Changing an antibody Fv against a Calditrichota ribonuclease P protein

The surface this antibody covered on the ribonuclease P protein component from Calditrichota was a hydrophobic patch, formed by a helix and neighboring strands, bordered by lysines and arginines. Everything said here about binding, structures and outcomes alike, came from computed predictions rather than measurements.

Target sequence: MSSKKFALPRKKILKRAAEIQAVFDAGIKRSGKYLTLFLKPESVGHEKFAVFINRRVGKAVQRNRMKRLIREIYRLHPDWFRGYSVIIYIKRFRDDYHYLEREVHQLLSRQA

Starting Fv: VH: EVQLVESGGGLVQPGGSLRLSCAASGFTLSNYDMHWVRQAPGKGLEWVASIDSYDDFTSYADSVKGRFTISADTSKNTAYLQMNSLRAEDTAVYYCARYRYINIGGSPFLMADYWGQGTLVTVSS VL: DIQMTQSPSSLSASVGDRVTITCRASQSIFSALAWYQQKPGKAPKLLIYSGSTLQSGVPSRFSGSRSGTDFTLTISSLQPEDFATYYCQQYLYGRDTFGQGTKVEIK

The predicted pose of the binder on its target:
């Protein structure tokens, strides 16, 4: 049995202003204490992702830390985001991966 | 299309209370932040309060904090402003406004895209 | 809070004139600035957001620009329907503040 390389889902970054605005305008928003998720229905395989942060949250080092935690949550849970392009907006500082992971999961589980 | 209709304004004595309503149509309230902005007679615009209609996160201007409460009922597609301990300086036309997220250089910001026609609140002896 | 200093407080101009209104922010707001038009007895109407982006349905004679913390609204050829009061608004941090307004009167 020859080995076949398993292609991991490729994370796609929302970079183009029009694409970012389209996610905001798609109108599925789920807000928690630290995070707001913006969701846009998307064809499977075409999902994109961005993390944004309120500039008043902490200092630059802390903001970068929060973004890294959120990127890691996205990377480790591809099934959670299947069928959606998503923006995760950080509103408040919380350097706690597991708390943020639970909040993301809870927000994804809410009905609109 | 998108419409915001304020109601509940009127004449009230200092120390009194009023509750303003903002009925929204043409969009789902829970997908937007809702704000109240007021305009005193002959004066400019002053932001008053905001709510994220989905999780009820609220913010207030210092001039109204502790006296005013913004709320939303997503099942009725309506935002509210409860105004207590009213003062003469609260006399104004009160607008509700829908805020949407705007991307600026990869950062999200909120700005008003639609406004109601306003409701007049007069606080006078 | 971020203060917005708008100037002039009023101006008179003729139809066809180029009109310029400025707002200065008390600190950097990047491009988080909107311009609104308000006619007497009416709600404000969004003209420009993100400093220079024209809102859909707004005539192309309106334009916005930024230089540092200074923002400019320009009406390239004033029309009779442009009689109104104009406000700038910063929306950087969710505690929005407005300029004092500029009343534009047609001679």
């Amino acid at each position: 049995m020859s080995s076949k390389k398993f292609a991991l889902p490729r994370k796609k970054i929302l970079k183009r202003a029009a694409e970012i605005q389209a996610v905001f305008d798609a109108g599925i928003k789920r807000s928690g204490k630290y995070l707001t998720l913006f969701l846009k229905p998307e064809s499977v395989g075409h999902e994109k992702f961005a993390v944004f942060i309120n500039r008043r949250v902490g200092k630059a080092v802390q903001r970068n830390r929060m973004k890294r935690l959120i990127r890691e949550i996205y990377r480790l849970h591809p099934d959670w985001f299947r069928g959606y392009s998503v923006i995760i907006y950080i509103k408040r500082f919380r350097d706690d991966y597991h708390y943020l992971e639970r909040e993301v999961h809870q927000l994804l589980s809410r009905q609109a | 299309e998108v419409q915001l209709v304020e109601s509940g304004g009127g004449l009230v004595q200092p120390g009194g209370s009023l509750r303003l309503s903002c009925a929204a149509s043409g969009f789902t309230l829970s997908n937007y932040d809702m704000h109240w902005v007021r305009q005193a007679p002959g004066k400019g615009l002053e932001w008053v309060a905001s709510i994220d209609s989905y999780d009820d996160f609220t913010s207030y201007a210092d001039s109204v904090k502790g006296r005013f409460t913004i709320s939303a009922d997503t099942s009725k597609n309506t935002a509210y402003l409860q105004m207590n301990s009213l003062r003469a300086e609260d006399t104004a036309v009160y607008y509700c406004a829908r805020y949407r997220y705007i991307n600026i250089g990869g950062s999200p910001f909120l700005m008003a895209d639609y406004w109601g026609q306003g409701t007049l609140v007069t606080v006078s002896s | 809070d971020i203060q917005m200093t708008q100037s002039p407080s009023s101006l008179s101009a003729s139809v066809g004139d180029r009109v310029t209104i400025t707002c200065r922010a008390s600190q950097s707001i990047f491009s988080a600035l909107a311009w609104y038009q308000q006619k007497p007895g009416k709600a404000p109407k969004l003209l420009i957001y993100s400093g220079s982006t024209l809102q859909s349905g707004v005539p192309s004679r309106f334009s916005g620009s930024r230089s540092g913390t200074d923002f400019t609204l320009t009406i390239s050829s004033l029309q009779p329907e442009d009689f109104a009061t104009y406000y700038c608004q910063q929306y950087l941090y969710g505690r929005d503040t407005f300029g004092q307004g500029t009343k534009v009167e047609i001679k």

Numbering is sequential along each chain, not an antibody scheme. At the start, the heavy-chain CDR-H3 loop lay across the target's Ile20, Phe24, Phe38, Phe52 and Tyr89, and also reached its Gln21 and Asp25. CDR-H2 met the target's Lys29, Arg30, Ser31, Lys91 and Arg110, while the light chain faced its Arg55 and Arg56. Each mutant was made from the running best and compared with it.

Mutant 1. Heavy-chain G106P replaced a CDR-H3 glycine that only grazed the target's Phe52. It was predicted to bind worse, and the starting design remained the running best. The mutant could not be placed reliably on the target, so its contacts offered no explanation. Glycine permits backbone angles that proline forbids, and the loop may have needed that freedom.

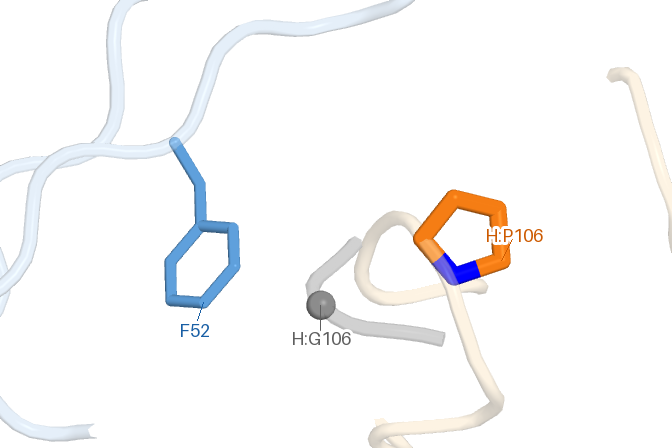
Heavy-chain G106P near the target's Phe52, with the old side chain in gray, the new one in orange and target residues in blue. Only one of the repeated predictions is pictured each time, with dashes for its possible hydrogen bonds; some don't hold up in repeat predictions, and the text doesn't count them.

Mutant 2. Heavy-chain N103F changed a CDR-H3 asparagine that rested against the target's Ile20 and Phe24 and hydrogen-bonded to Gln21 through its backbone. The modelled interface improved greatly, making this the running best. Phenylalanine kept those contacts and extended to the target's Ala17 and Phe52. Elsewhere, light-chain Tyr93 gained a backbone hydrogen bond to the target's Arg56, while heavy-chain Tyr54 and Asp55 stopped leaning on the target's Arg30 and Ser31, respectively. A large nonpolar side chain probably suited these greasy surroundings much better than an amide, which is costly to strip of water.

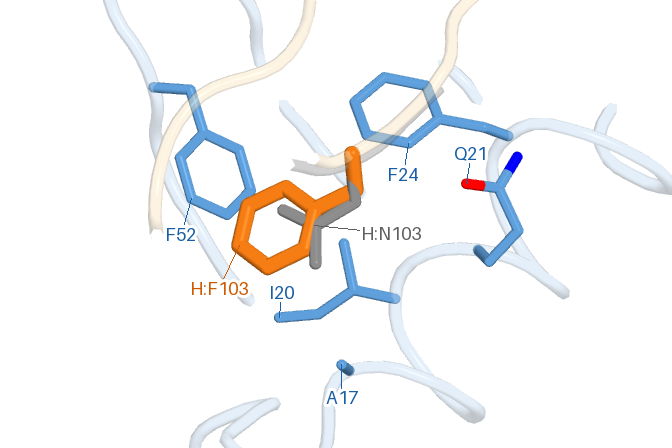
Heavy-chain N103F with the target's Ala17, Ile20, Gln21, Phe24 and Phe52.

Mutant 3. Heavy-chain Y101W altered a CDR-H3 tyrosine that sat against the target's Phe24, Phe38 and Tyr89, with a backbone hydrogen bond to Gln21. The change was computed to be favorable and was carried forward. Tryptophan had the same partners, and a hydrogen bond from heavy-chain Ser107 to the target's Arg55 disappeared. The contacts alone did not explain the gain, though the broader indole may have covered the aromatic cluster more fully.

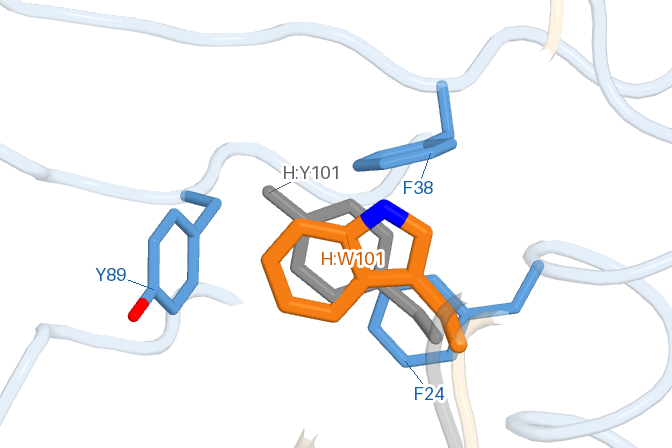
Heavy-chain Y101W with the target's Phe24, Phe38 and Tyr89.

Mutant 4. Heavy-chain R100Y exchanged the CDR-H3 arginine that formed a salt bridge with the target's Asp25. This mutant was predicted to bind worse and was dropped. Tyrosine merely brushed the target's Gln21, although heavy-chain Asn31 picked up contact with the target's Gly27, including a hydrogen bond to its backbone. A neutral, rigid ring was presumably a poorer neighbor for the aspartate than a flexible, positively charged side chain.

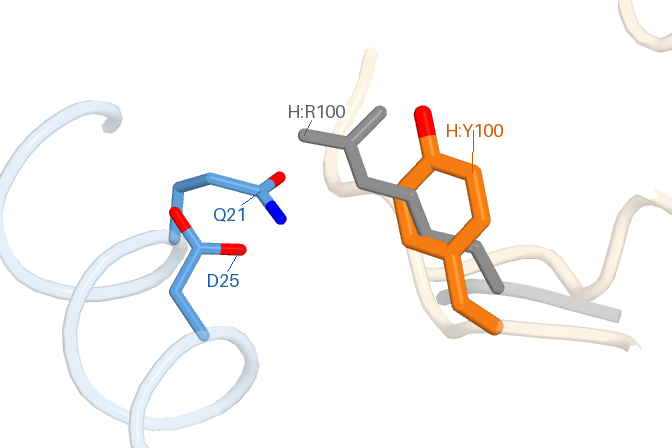
Heavy-chain R100Y with the target's Gln21 and Asp25.

Mutant 5. Heavy-chain P108F replaced a CDR-H3 proline nestled against the target's Phe24, Phe52 and Tyr89. The modelled interface deteriorated sharply, so proline stayed. Phenylalanine touched the same residues, and heavy-chain Asn31 again met the target's Gly27, but losses appeared farther away. Heavy-chain Asp52 lost a salt bridge with the target's Lys91, heavy-chain Phe57 left the target's Arg92, and light-chain Tyr93 came off the target's Arg55. The extra bulk may have shifted the whole Fv, or the loop may have depended on proline's rigidity.

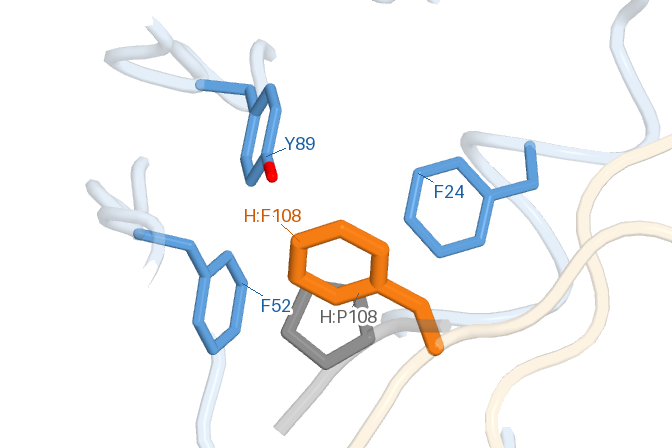
Heavy-chain P108F with the target's Phe24, Phe52 and Tyr89.

Mutant 6. Heavy-chain F103A removed the ring that contacted the target's Ala17, Ile20, Phe24 and Phe52. This was computed to be unfavorable, and the running best kept phenylalanine. Alanine retained only the contact with Ile20 and the backbone hydrogen bond to Gln21, while heavy-chain Tyr54 gained a hydrogen bond to the target's Arg110. A methyl group was probably too small to fill the hydrophobic site.

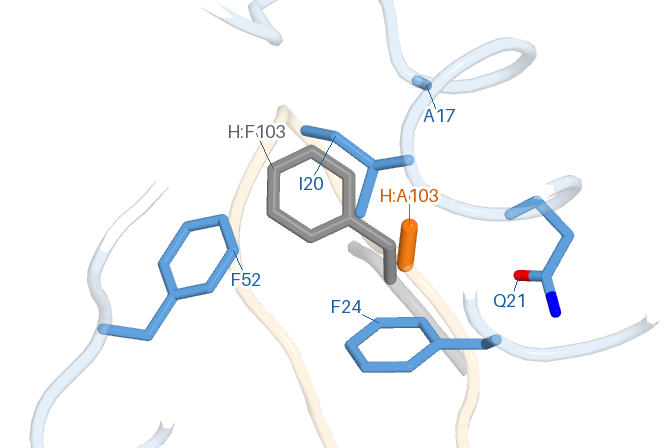
Heavy-chain F103A with the target's Ala17, Ile20, Gln21, Phe24 and Phe52.

Mutant 7. Heavy-chain Y54D changed a CDR-H2 tyrosine lying along the target's Arg30, Ser31 and Arg110. The mutant was predicted to bind better and became the running best. Aspartate stayed against Ser31, hydrogen-bonded to its backbone and formed a salt bridge with Arg110. Heavy-chain Ser30 also gained a backbone hydrogen bond to the target's Lys29. On this basic, polar edge, a complementary charge seemed to be worth more than an aromatic ring.

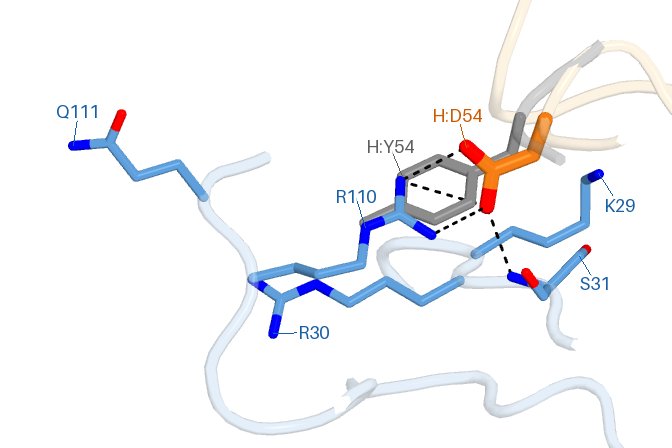
Heavy-chain Y54D with the target's Lys29, Arg30, Ser31, Arg110 and Gln111.

Mutant 8. Light-chain L92Y substituted a CDR-L3 leucine that had no consistent contact with the target. Predicted binding was about the same, and the change was not kept. Tyrosine lay against the target's Arg55 and made a backbone hydrogen bond to Arg56, and light-chain Tyr93 reached the target's Asn54. These additions brought no clear benefit, perhaps because arginines on a loop tend to be mobile and well solvated already.

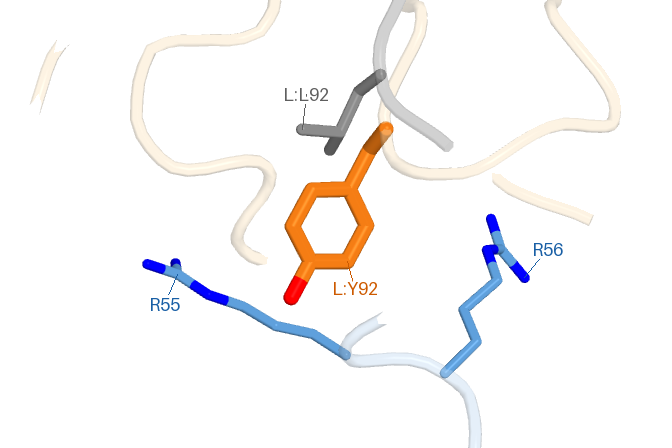
Light-chain L92Y with the target's Arg55 and Arg56.

Mutant 9. Heavy-chain F103E put a carboxylate in place of the ring that sat among the target's Ala17, Ile20, Phe24 and Phe52. It was computed to be strongly unfavorable and was discarded. Glutamate still touched Ala17 and Ile20 and kept the backbone hydrogen bond to Gln21, but lost both target phenylalanines. Placing an unpaired charge in a nonpolar site probably explained why it fared even worse than alanine had.

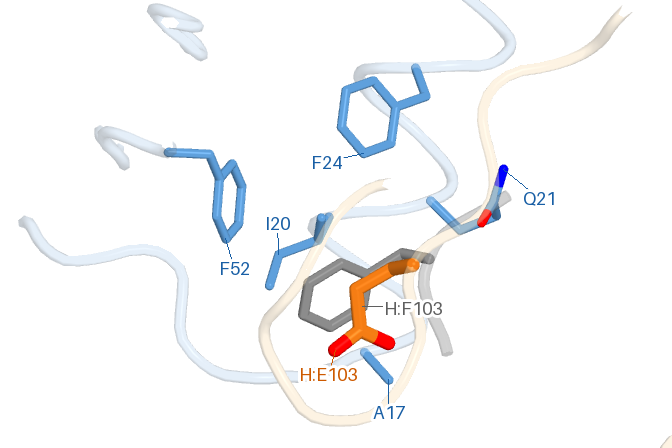
Heavy-chain F103E with the target's Ala17, Ile20, Gln21, Phe24 and Phe52.

Mutant 10. Heavy-chain F57Y added a hydroxyl to a CDR-H2 ring that leaned on the target's Arg92. The modelled interface was essentially unchanged, and the running best stood. Tyrosine rested on Arg92 just as phenylalanine had, and the hydroxyl apparently found nothing useful to do.

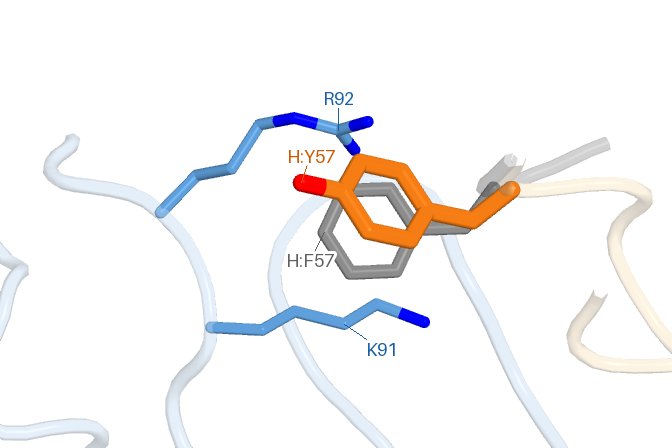
Heavy-chain F57Y with the target's Lys91 and Arg92.

Mutant 11. Heavy-chain F57D swapped that same ring beside the target's Arg92 for a short acidic side chain. The modelled interface improved, and the change joined the running best. Aspartate formed salt bridges with the target's Lys91 and Arg92. Since the two aromatic residues had performed alike here, the negative charge was the likely source of the gain.

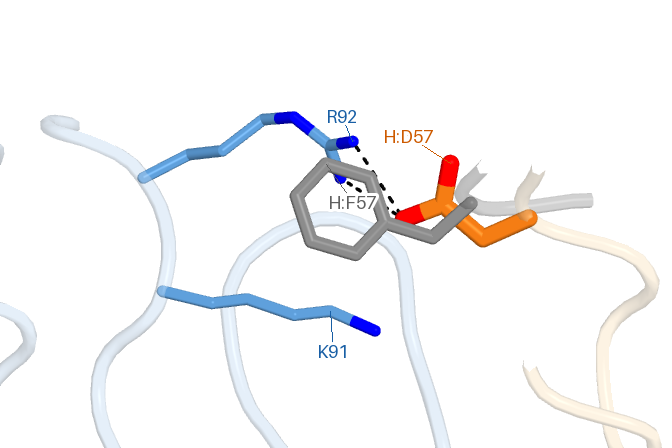
Heavy-chain F57D with the target's Lys91 and Arg92.

Mutant 12. Heavy-chain I102V shortened a CDR-H3 isoleucine that had only glancing contact with the target's Gln21. The change was computed to be neutral and was left out. Valine was just as marginally involved, suggesting that this side chain contributed little despite lying between two closely engaged residues.

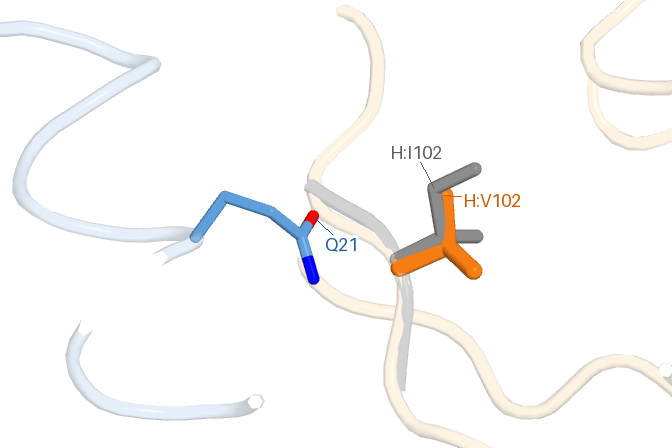
Heavy-chain I102V with the target's Gln21.

Mutant 13. Heavy-chain R100K replaced the arginine paired with the target's Asp25 by another basic residue. The mutant was predicted to bind about as well, and arginine was retained. Lysine made only faint contact with Asp25, so a well-formed salt bridge did not appear essential. Taken with the tyrosine result, this suggested that a flexible positive side chain nearby was enough.

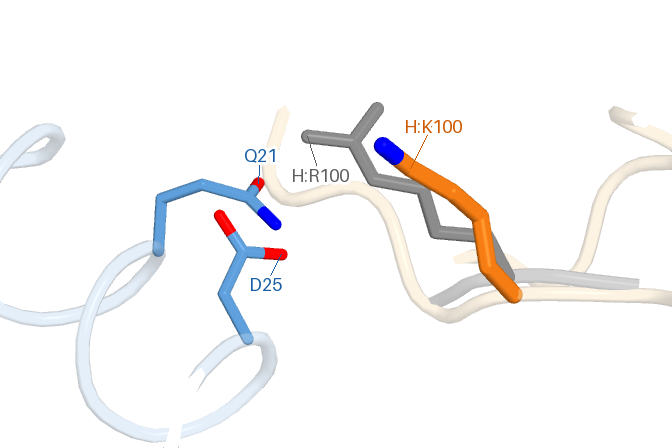
Heavy-chain R100K with the target's Gln21 and Asp25.

Mutant 14. Light-chain G94E added an acidic side chain at a CDR-L3 glycine that had no lasting contact with the target. The modelled interface neither improved nor deteriorated appreciably, so glycine stayed. Glutamate made a salt bridge with the target's Arg56, but light-chain Tyr93 lost its contact with the target's Arg55. The gain and the loss may have cancelled.

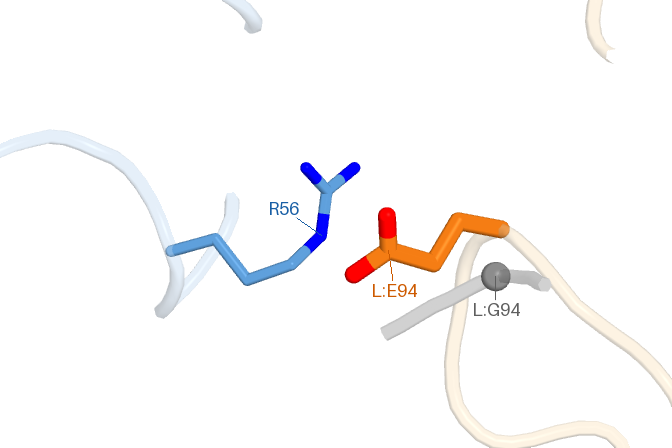
Light-chain G94E with the target's Arg56.

Mutant 15. Heavy-chain D56G removed a CDR-H2 aspartate that did not regularly touch the target. This made no real difference to predicted binding and was not adopted. Glycine did not engage the target either. The acids in this loop therefore seemed to help through specific pairings more than through overall charge.

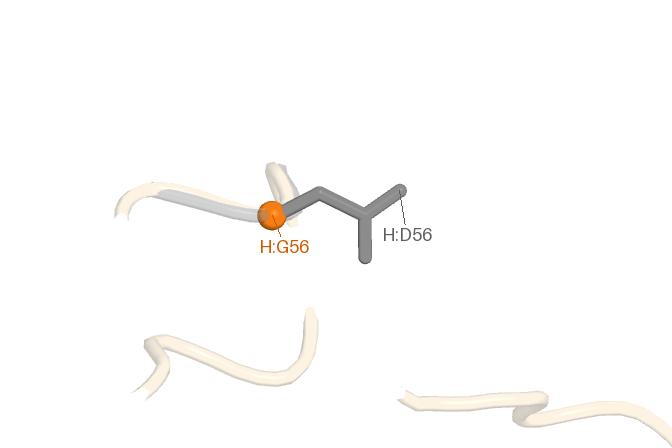
Close-up of heavy-chain D56G, with no target residue near enough to be drawn.

Mutant 16. Heavy-chain F103L put an aliphatic side chain where the ring met the target's Ala17, Ile20, Phe24 and Phe52. It was computed to be roughly equivalent, and the running best did not change. Leucine lost Phe24 but kept the other contacts, including the backbone hydrogen bond to Gln21, while light-chain Phe30 settled against the target's Arg55. The site apparently called for nonpolar bulk and did not require aromaticity. Leucine and phenylalanine both reached the target's Phe52, which asparagine, alanine and glutamate did not.

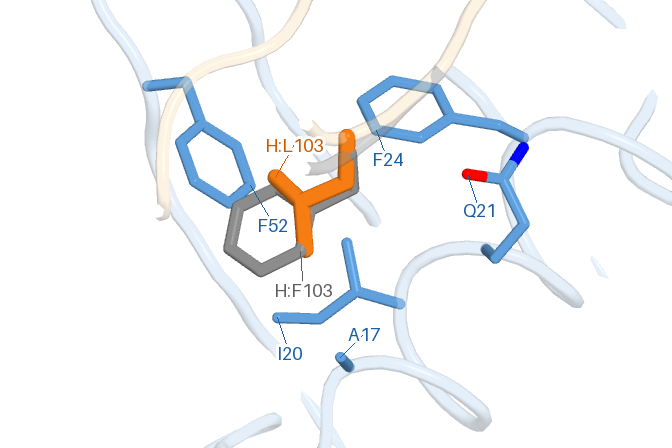
Heavy-chain F103L with the target's Ala17, Ile20, Gln21, Phe24 and Phe52.

The best design overall was mutant 11, carrying heavy-chain Y54D+F57D+Y101W+F103 from N103F, with the light chain unchanged. Its interface was modelled with confidence, and it was predicted to bind far better than the starting design.

Final Fv: VH: EVQLVESGGGLVQPGGSLRLSCAASGFTLSNYDMHWVRQAPGKGLEWVASIDSDDDDTSYADSVKGRFTISADTSKNTAYLQMNSLRAEDTAVYYCARYRWIFIGGSPFLMADYWGQGTLVTVSS VL: DIQMTQSPSSLSASVGDRVTITCRASQSIFSALAWYQQKPGKAPKLLIYSGSTLQSGVPSRFSGSRSGTDFTLTISSLQPEDFATYYCQQYLYGRDTFGQGTKVEIK

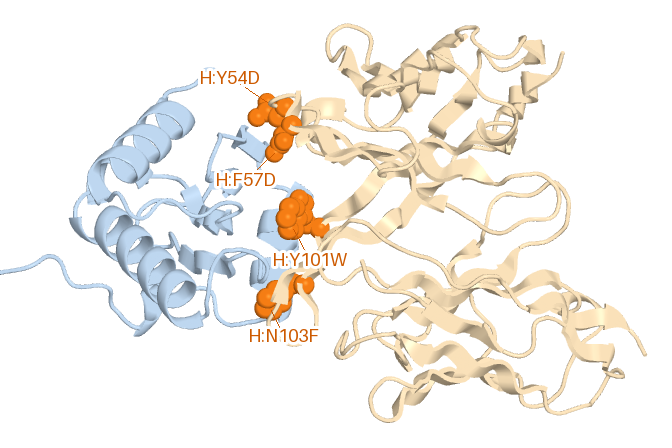
The whole final complex, with the target in pale blue, the binder in pale orange and the side chains that differ from the start as orange spheres.

For this target, the predictions favored a hydrophobic CDR-H3 beside an acidic CDR-H2. In CDR-H3, that meant tryptophan at heavy-chain 101 against the target's Phe24, Phe38 and Tyr89, phenylalanine or leucine at heavy-chain 103 reaching the target's Ala17, Ile20 and Phe52, and arginine or lysine at heavy-chain 100 near the target's Asp25. In CDR-H2, it meant aspartate at heavy-chain 54 facing the target's Arg110 and at heavy-chain 57 facing its Lys91 and Arg92. Heavy-chain Asp52 and Asp55 also paired with target lysines, though neither was varied. Extra light-chain contacts around the target's Arg55 and Arg56 brought no clear gain. The predictions argued against a tiny or acidic residue at heavy-chain 103, tyrosine at heavy-chain 100, proline in place of heavy-chain Gly106, and a bulky ring in place of heavy-chain Pro108.